User: The target is the peptidase C51 domain of the probable autolysin SsaALP from Staphylococcus aureus: TPTATTGSNGNASSFNHQNLYTAGQCTWYVFDRRAQAGSPISTYWSDAKYWAGNAANDGYQVNNTPSVGSIMQSTPGPYGHVAYVERVNGDGSILISEMNYTYGPYNMNYRTIPASEVSSYAFIH

The starting nanobody, numbered sequentially like the target, is: QVQLQESGGGLVQAGGSLRLSCAASGRTSSIVSTGWYRQAPGKEREFVATIFRFGLIYYADSVKGRFTISRDNAKNTVYLQMNSLKPEDTAVYYCAAFVLDEDEDDEEGYTVPYWGQGTQVTVSS

Predicted structure:
Amino acid sequence: TPTATTGSNGNASSFNHQNLYTAGQCTWYVFDRRAQAGSPISTYWSDAKYWAGNAANDGYQVNNTPSVGSIMQSTPGPYGHVAYVERVNGDGSILISEMNYTYGPYNMNYRTIPASEVSSYAFIH
Amino acid sequence: QVQLQESGGGLVQAGGSLRLSCAASGRTSSIVSTGWYRQAPGKEREFVATIFRFGLIYYADSVKGRFTISRDNAKNTVYLQMNSLKPEDTAVYYCAAFVLDEDEDDEEGYTVPYWGQGTQVTVSS
Repeated sequence: TPTATTGSNGNASSFNHQNLYTAGQCTWYVFDRRAQAGSPISTYWSDAKYWAGNAANDGYQVNNTPSVGSIMQSTPGPYGHVAYVERVNGDGSILISEMNYTYGPYNMNYRTIPASEVSSYAFIH
Repeated sequence: QVQLQESGGGLVQAGGSLRLSCAASGRTSSIVSTGWYRQAPGKEREFVATIFRFGLIYYADSVKGRFTISRDNAKNTVYLQMNSLKPEDTAVYYCAAFVLDEDEDDEEGYTVPYWGQGTQVTVSS
């Protein structure tokens, strides 16, 4: 966005290359995917449902507008879920990658989020 | 579509090594990850290792340090080097390729798994 872009300013914990999230889980995957893309995040944000708040406390921009490389947070179940935004389509839908959603732990999938649903999610930049 | 051809299984003594190969053909540019899974008699299929198109690699805890997954992009082949084999590694090993399937008109995408036929690995004590 023209006025609210973060992710490059992470805190000191963003230099921790060790991934302390539970292996095979959505959080573990997204931590690694962000690091691989050059936009590292904290390994200390706890369950996925807490990520938007913890990211905001660490100075990341959080809003309801996706961008490529942002983290989509949702709150299904007791732990929540996070995914990585791989692409924003011309019709406003997005393609995400995620782990432990369709095929269980350690298994990644892609999923398209319809434009009509996008504004209902939090995005961590 | 994607077709997978596995090879490299067999009988080996404990402490020995084997290298499994998974050659992919067809729409191989749409593969987003390739992994190995195994199933011992009477047990559920379990994750062993995966390698993503963008370079991330994951291992199950039970094989970490002993198994190495790698990819030869020129041959569209993924390998599993299995060292220090134990009798409990005895299983049918399956290669799986996870393919992004997109509708070109509206960019809607989802993941479709393709599985190999499996190759038997038997580790004698």

Advisor: Every structure and outcome here comes from computation, not from measurement.

User: Would V32L/T50L/F98Q/E108A help or hurt? On the target, these binder positions respectively meet Met108 and Tyr110, graze Tyr106, touch Tyr103 and touch Thr112.

Advisor: Hurt, badly, in the prediction. No reliable pose emerges, so contacts cannot single out a culprit.

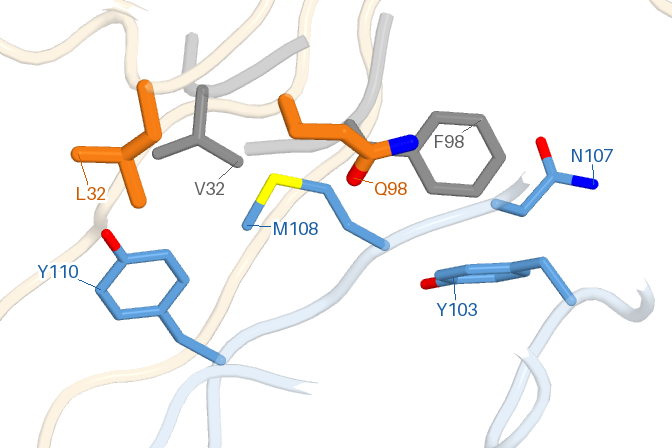
V32L/F98Q near target Tyr103, Met108 and Tyr110, with old side chains gray, new ones orange and target residues blue. Throughout, dashed lines are the polar contacts of just the one model drawn; a bond that most other predictions lack is treated as absent in the text.

User: Does V32A/Y58A/L100M/T111N leave binding intact? Besides Val32, the binder gives up Tyr58 on target Trp28, Asp32 and Met99, Leu100 on target Leu95 and Tyr110, and Thr111, hydrogen-bonded to target Tyr103 and Tyr110.

Advisor: No, predicted binding is severely impaired, with no trustworthy pose. Perhaps too many supports change together.

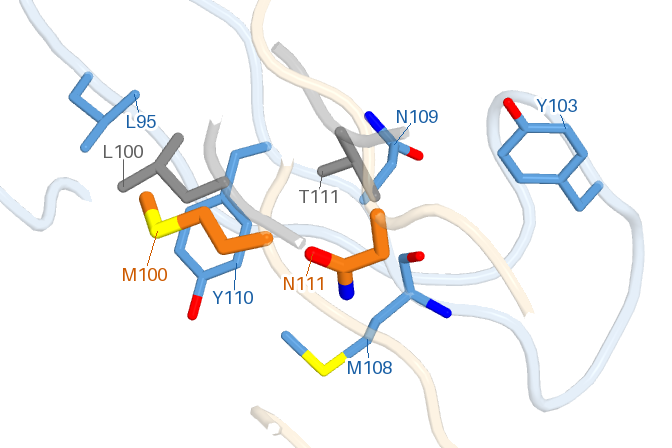
T111N/L100M near target Leu95, Tyr103 and Tyr110.

User: What does F54D/Y59M/F98Y/E107T do to the complex's strength? Binder Phe54 lies against target Tyr29, Arg33 and Gln36; the others respectively graze target Tyr106 and touch Tyr103 and Asn89.

Advisor: Nothing notable is predicted. Binder Asp54 forms a salt bridge with target Arg33, while binder Tyr98 keeps target Tyr103 and hydrogen-bonds to Asn107. Binder Thr107 adds hydrogen bonds too. Polar gains may offset lost aromatic packing.

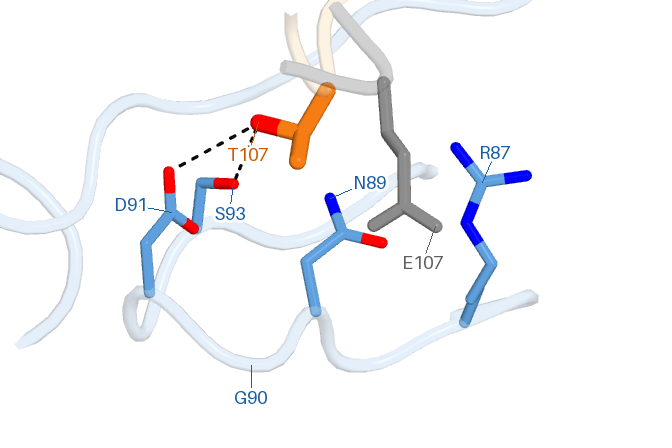
E107T near target Asn89, Asp91 and Ser93.

User: Does binding survive F52Y/L56N/Y58L/G109E? The first three positions cover target Trp28, Tyr29, Asp32, Gln36, Met99 and Met108; the glycine pairs backbones with target Thr112.

Advisor: No, modelled binding weakens sharply. Without a dependable pose, the cause stays open.

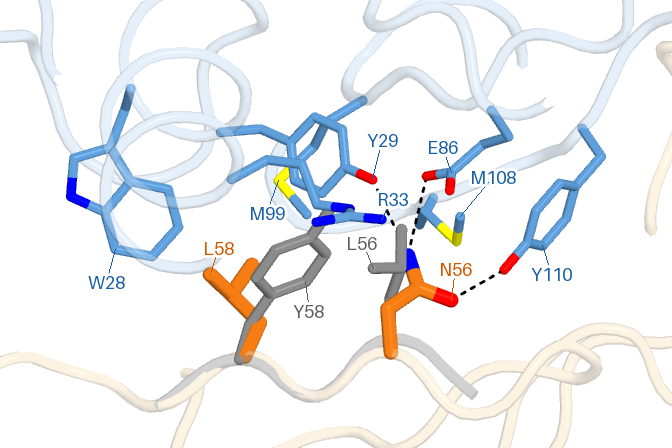
L56N/Y58L near target Trp28, Tyr29 and Met99, with the old binder laid onto the new pose.

User: Is F54T/F98Q/E102Q/E108L neutral? It replaces two interface phenylalanines, a salt bridge to target Arg87 and a contact with target Thr112.

Advisor: No, it is predicted to be very detrimental. The pose is uncertain, but losing two rings and a charge pair could explain it.

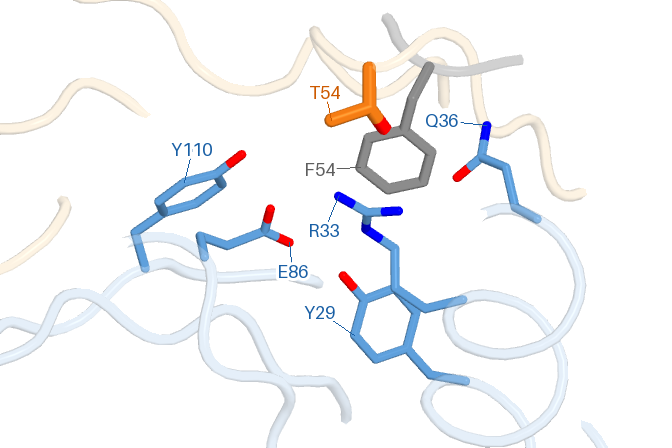
F54T near target Tyr29, Arg33 and Gln36.

User: Assess whether F52L/R53W in CDR2 damages binding. The phenylalanine contacts target Tyr29, Met99 and Met108; the arginine has no steady partner.

Advisor: It doesn't; predicted binding improves greatly, and this replaces the start as the reference for comparison. Binder Leu52 retains target Tyr29 and Met108, and binder Trp53 hydrogen-bonds to target Tyr110. Tryptophan may suit this aromatic neighborhood better than arginine, though neither mutation is isolated.

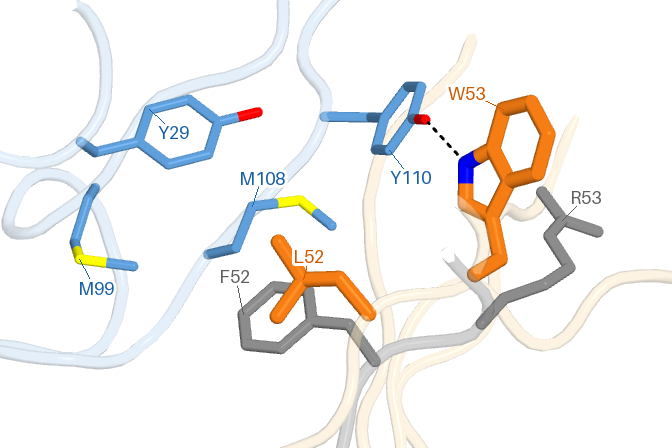
F52L/R53W near target Tyr29, Met108 and Tyr110.

User: Would adding V32G/Y58N/E102G/E107W help or hurt? The valine and tyrosine cover target Met108, Tyr110, Trp28, Asp32 and Met99; the glutamates engage target Arg87, Asn89 and Thr112.

Advisor: Hurt, as modelled. The pose shifts, binder Gly32 scarcely reaches its partners, and the salt bridge disappears. Binder Trp107 lies along the target's Asn89 loop, apparently without compensating.

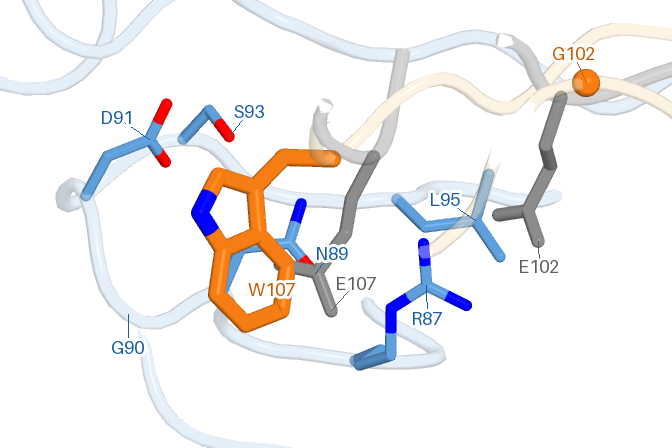
E107W/E102G near target Arg87, Asn89 and Asp91.

User: Does E108T leave binding intact? This CDR3 glutamate now only brushes target Thr112.

Advisor: Yes, and predicted binding improves slightly, so it joins the reference. Threonine makes the same glancing contact, which leaves the gain unexplained.

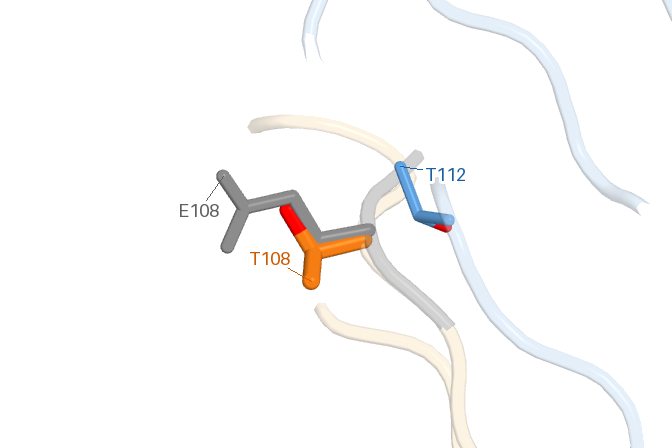
E108T beside target Thr112.

User: What does L56V/P113M do to the complex? The leucine rests on target Asp32 and Gln36, the proline on target Tyr103.

Advisor: It weakens it slightly in the prediction. Methionine keeps target Tyr103, but the shorter valine loses target Gln36, and binder Trp53 loses its hydrogen bond. These small losses may add up.

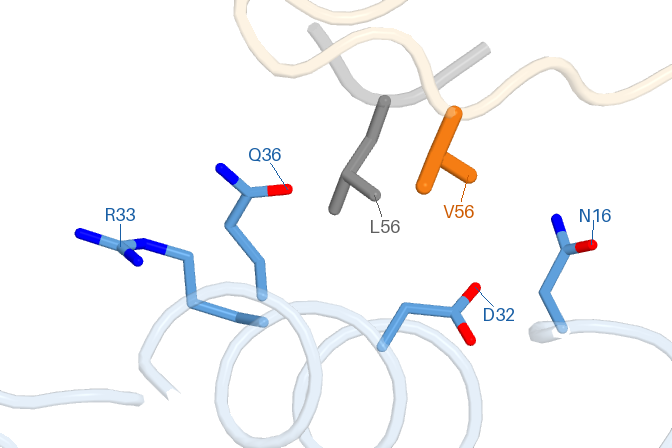
L56V near target Asp32, Arg33 and Gln36.

User: Does binding survive E107S? The glutamate touches target Asn89, and its backbone hydrogen-bonds to target Arg87.

Advisor: Yes, it is predicted to stay intact. Serine only skims target Asp91 and Thr112, but binder Asp106 takes over the old partners, possibly compensating. The reference stays.

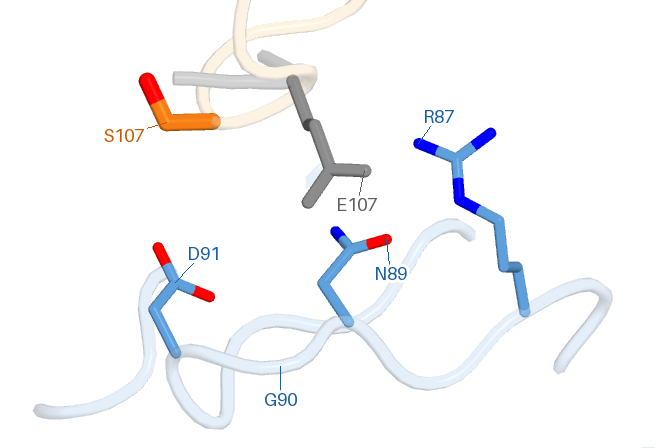
E107S near target Arg87, Asn89 and Asp91.

User: Is L56V/Y110E/V112I/P113M neutral? It extends the earlier pair to two CDR3 residues that graze target Tyr110 and Tyr103.

Advisor: No, it is computed to be detrimental. Both added positions remain peripheral, while binder Val56 hardly reaches target Asp32 and binder Val32 loses target Met108. Looser packing may be responsible.

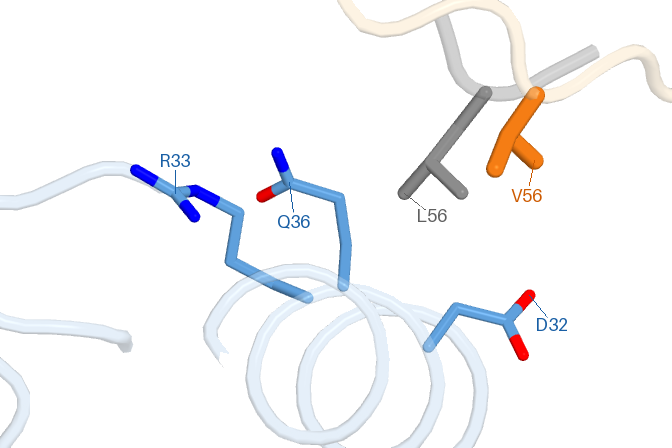
L56V beside target Asp32 and Gln36.

User: Assess whether just L56V/Y110E damages binding, replacing the leucine on target Asp32 and Gln36 and the tyrosine grazing the target's own Tyr110.

Advisor: It does; predicted binding suffers. Valine keeps only target Gln36, glutamate stays marginal, and binder Phe54 loses target Tyr29, suggesting a poorer CDR2 fit.

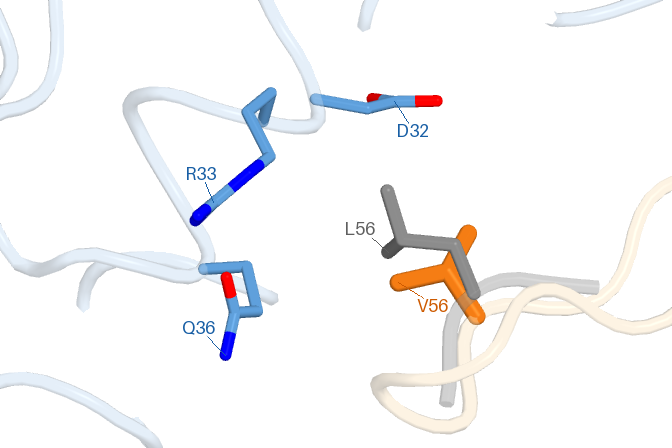
L56V with target Asp32, Arg33 and Gln36.

User: Would D101E/P113M help or hurt? The aspartate has no steady contact, and the proline sits against target Tyr103.

Advisor: Neither, really, by prediction. Glutamate also finds no partner, and methionine appears to be an adequate nonpolar substitute against that ring.

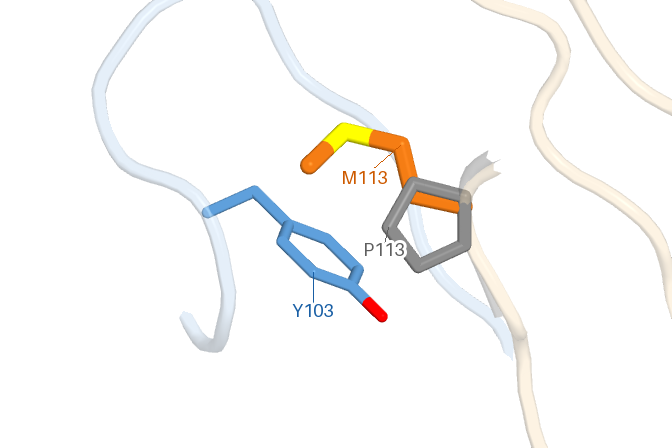
P113M beside target Tyr103.

User: Does F98E/L100W leave binding intact? These CDR3 residues cover target Tyr103, Leu95 and Tyr110.

Advisor: No, modelled binding is greatly impaired. Those contacts persist, but the salt bridge to target Arg87 and a hydrogen bond to target Tyr103 vanish. Added charge and bulk may distort the loop's seating.

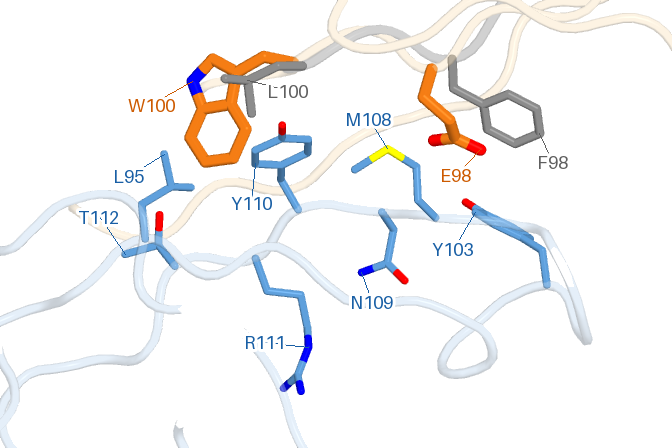
L100W/F98E near target Leu95, Tyr103 and Tyr110.

User: What does L56H/Y58F/L100V/T111V do to the complex? The first two positions face the target helix around Asp32; the others meet target Leu95, Tyr103, Asn109 and Tyr110.

Advisor: It is predicted to weaken it drastically, leaving no credible pose. Removing two hydroxyls capable of hydrogen bonding could contribute.

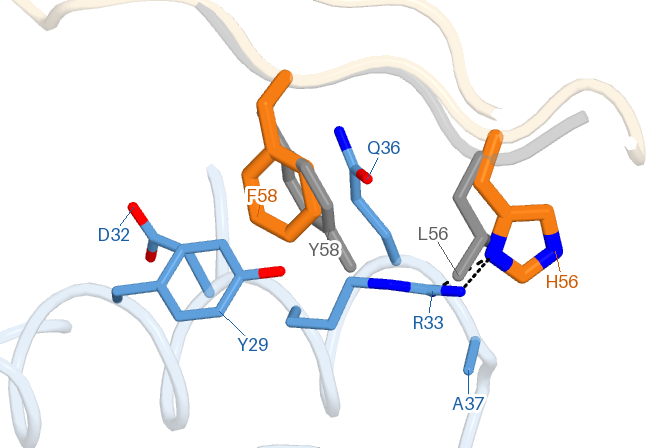
Y58F/L56H near target Tyr29, Asp32 and Gln36, with the old binder laid onto the new pose.

User: Does binding survive L52H/F98M/Y110E/P113R? The leucine touches target Tyr29 and Met108, the phenylalanine and proline share target Tyr103, and the tyrosine is peripheral.

Advisor: No, computed binding falls steeply. Histidine and arginine hydrogen-bond to target Tyr110 and Asn107, but binder positions 52 and 54 both lose target Tyr29. These polar bonds seem a poor trade for hydrophobic packing.

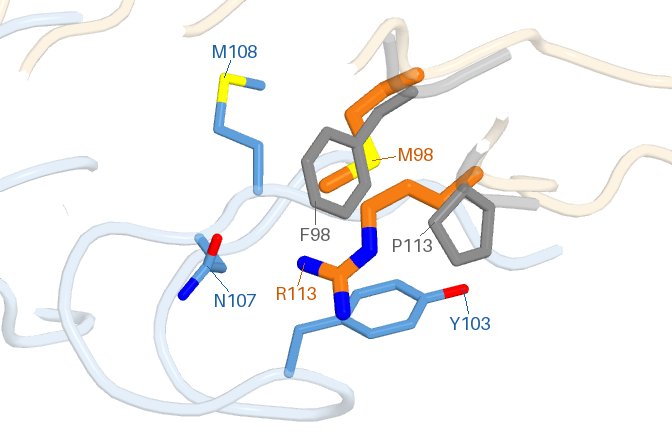
F98M/P113R near target Tyr103 and Asn107.

User: Is V32I/F98V neutral? The CDR1 valine sits by target Met108 and Tyr110, the phenylalanine against target Tyr103.

Advisor: No, it is predicted to be highly detrimental, with no convincing pose. Every step removing the ring at binder position 98 has fared badly while tyrosine is tolerated, suggesting aromaticity matters, although other mutations always accompany the change.

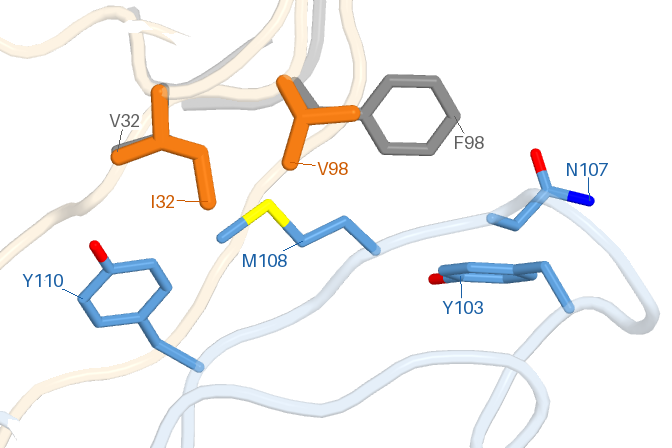
V32I/F98V near target Tyr103, Met108 and Tyr110.

User: Assess whether L56V/Y58A/Y110E/P113M damages binding. Three familiar mutations accompany the removal of a tyrosine that covers target Trp28 and Met99 and hydrogen-bonds to target Asp32.

Advisor: It doesn't; predicted binding improves, and all four enter the reference. Binder Ala58 touches target Trp28 and Tyr106, and binder Val56 touches target Trp28 and Asp32. Binder Leu52, Trp53 and Phe54 gain target Met99, Arg33 and Asp32 respectively, although the tryptophan's hydrogen bond goes.

The other three mutations fared worse alongside V112I, so the small alanine may let CDR2 settle against the helix. That probably depends on context, since Y58A also appears in the much poorer second step.

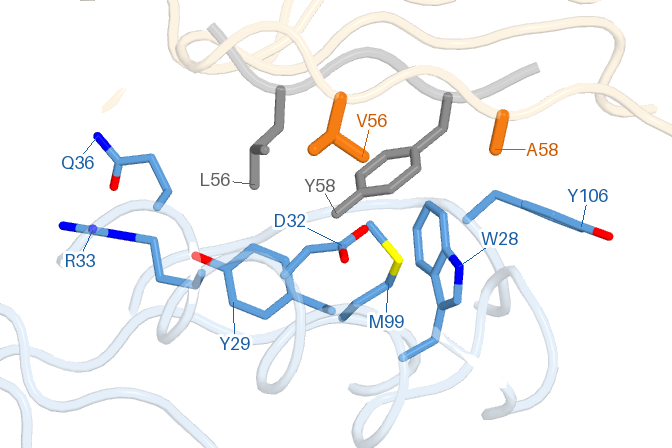
Y58A/L56V near target Trp28, Asp32 and Tyr106.

User: Would E107L help or hurt? The glutamate touches target Asn89 and hydrogen-bonds to target Gly90, while its backbone holds target Arg87 and Asn89.

Advisor: Neither, really, as modelled, so the reference stays. Leucine keeps the packing and backbone bonds, suggesting the side chain's identity matters little.

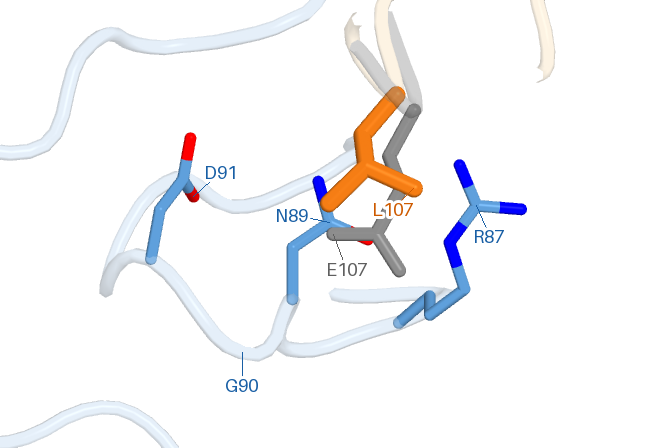
E107L near target Arg87, Asn89 and Gly90.

User: Which design is best overall, and what does this target want?

Advisor: The best carries F52L/R53W/L56V/Y58A/E108T/Y110E/P113M and is predicted to bind far better than the start: QVQLQESGGGLVQAGGSLRLSCAASGRTSSIVSTGWYRQAPGKEREFVATILWFGVIAYADSVKGRFTISRDNAKNTVYLQMNSLKPEDTAVYYCAAFVLDEDEDDETGETVMYWGQGTQVTVSS

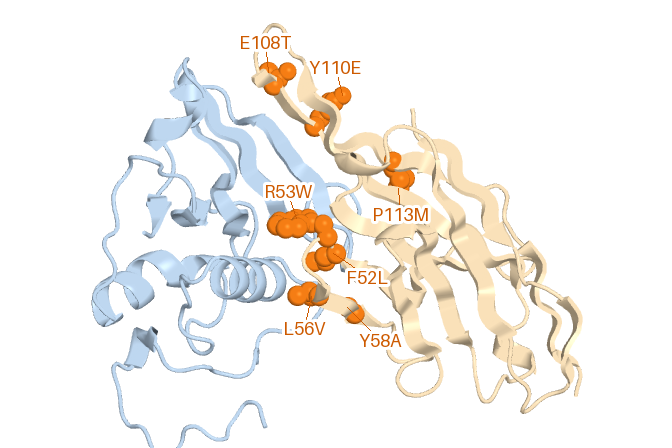
The final complex, with the target pale blue, the binder pale orange and mutated side chains as orange spheres.

The predictions favor a largely hydrophobic CDR2 against the target's Trp28 to Gln36 helix, Met99 and Met108. On the binder, that means Leu52 paired with Trp53, then Phe54, and compact Val56 together with Ala58. Binder Val32 and Leu100 supply modest aliphatic groups around target Tyr110, while an aromatic at 98 and proline or methionine at 113 meet target Tyr103.

They also favor keeping the binder's polar anchors: Glu102 for target Arg87, Gly109 and Thr111 along the target's Asn109 to Thr112 strand, and framework Tyr37 for target Asn107. Binder position 107 tolerates several side chains.

They disfavor losing the ring at binder position 98, resizing 32 or 100, removing the salt bridge, and shortening 56 while Tyr58 remains. These warnings come from combined mutations, so each is an inference.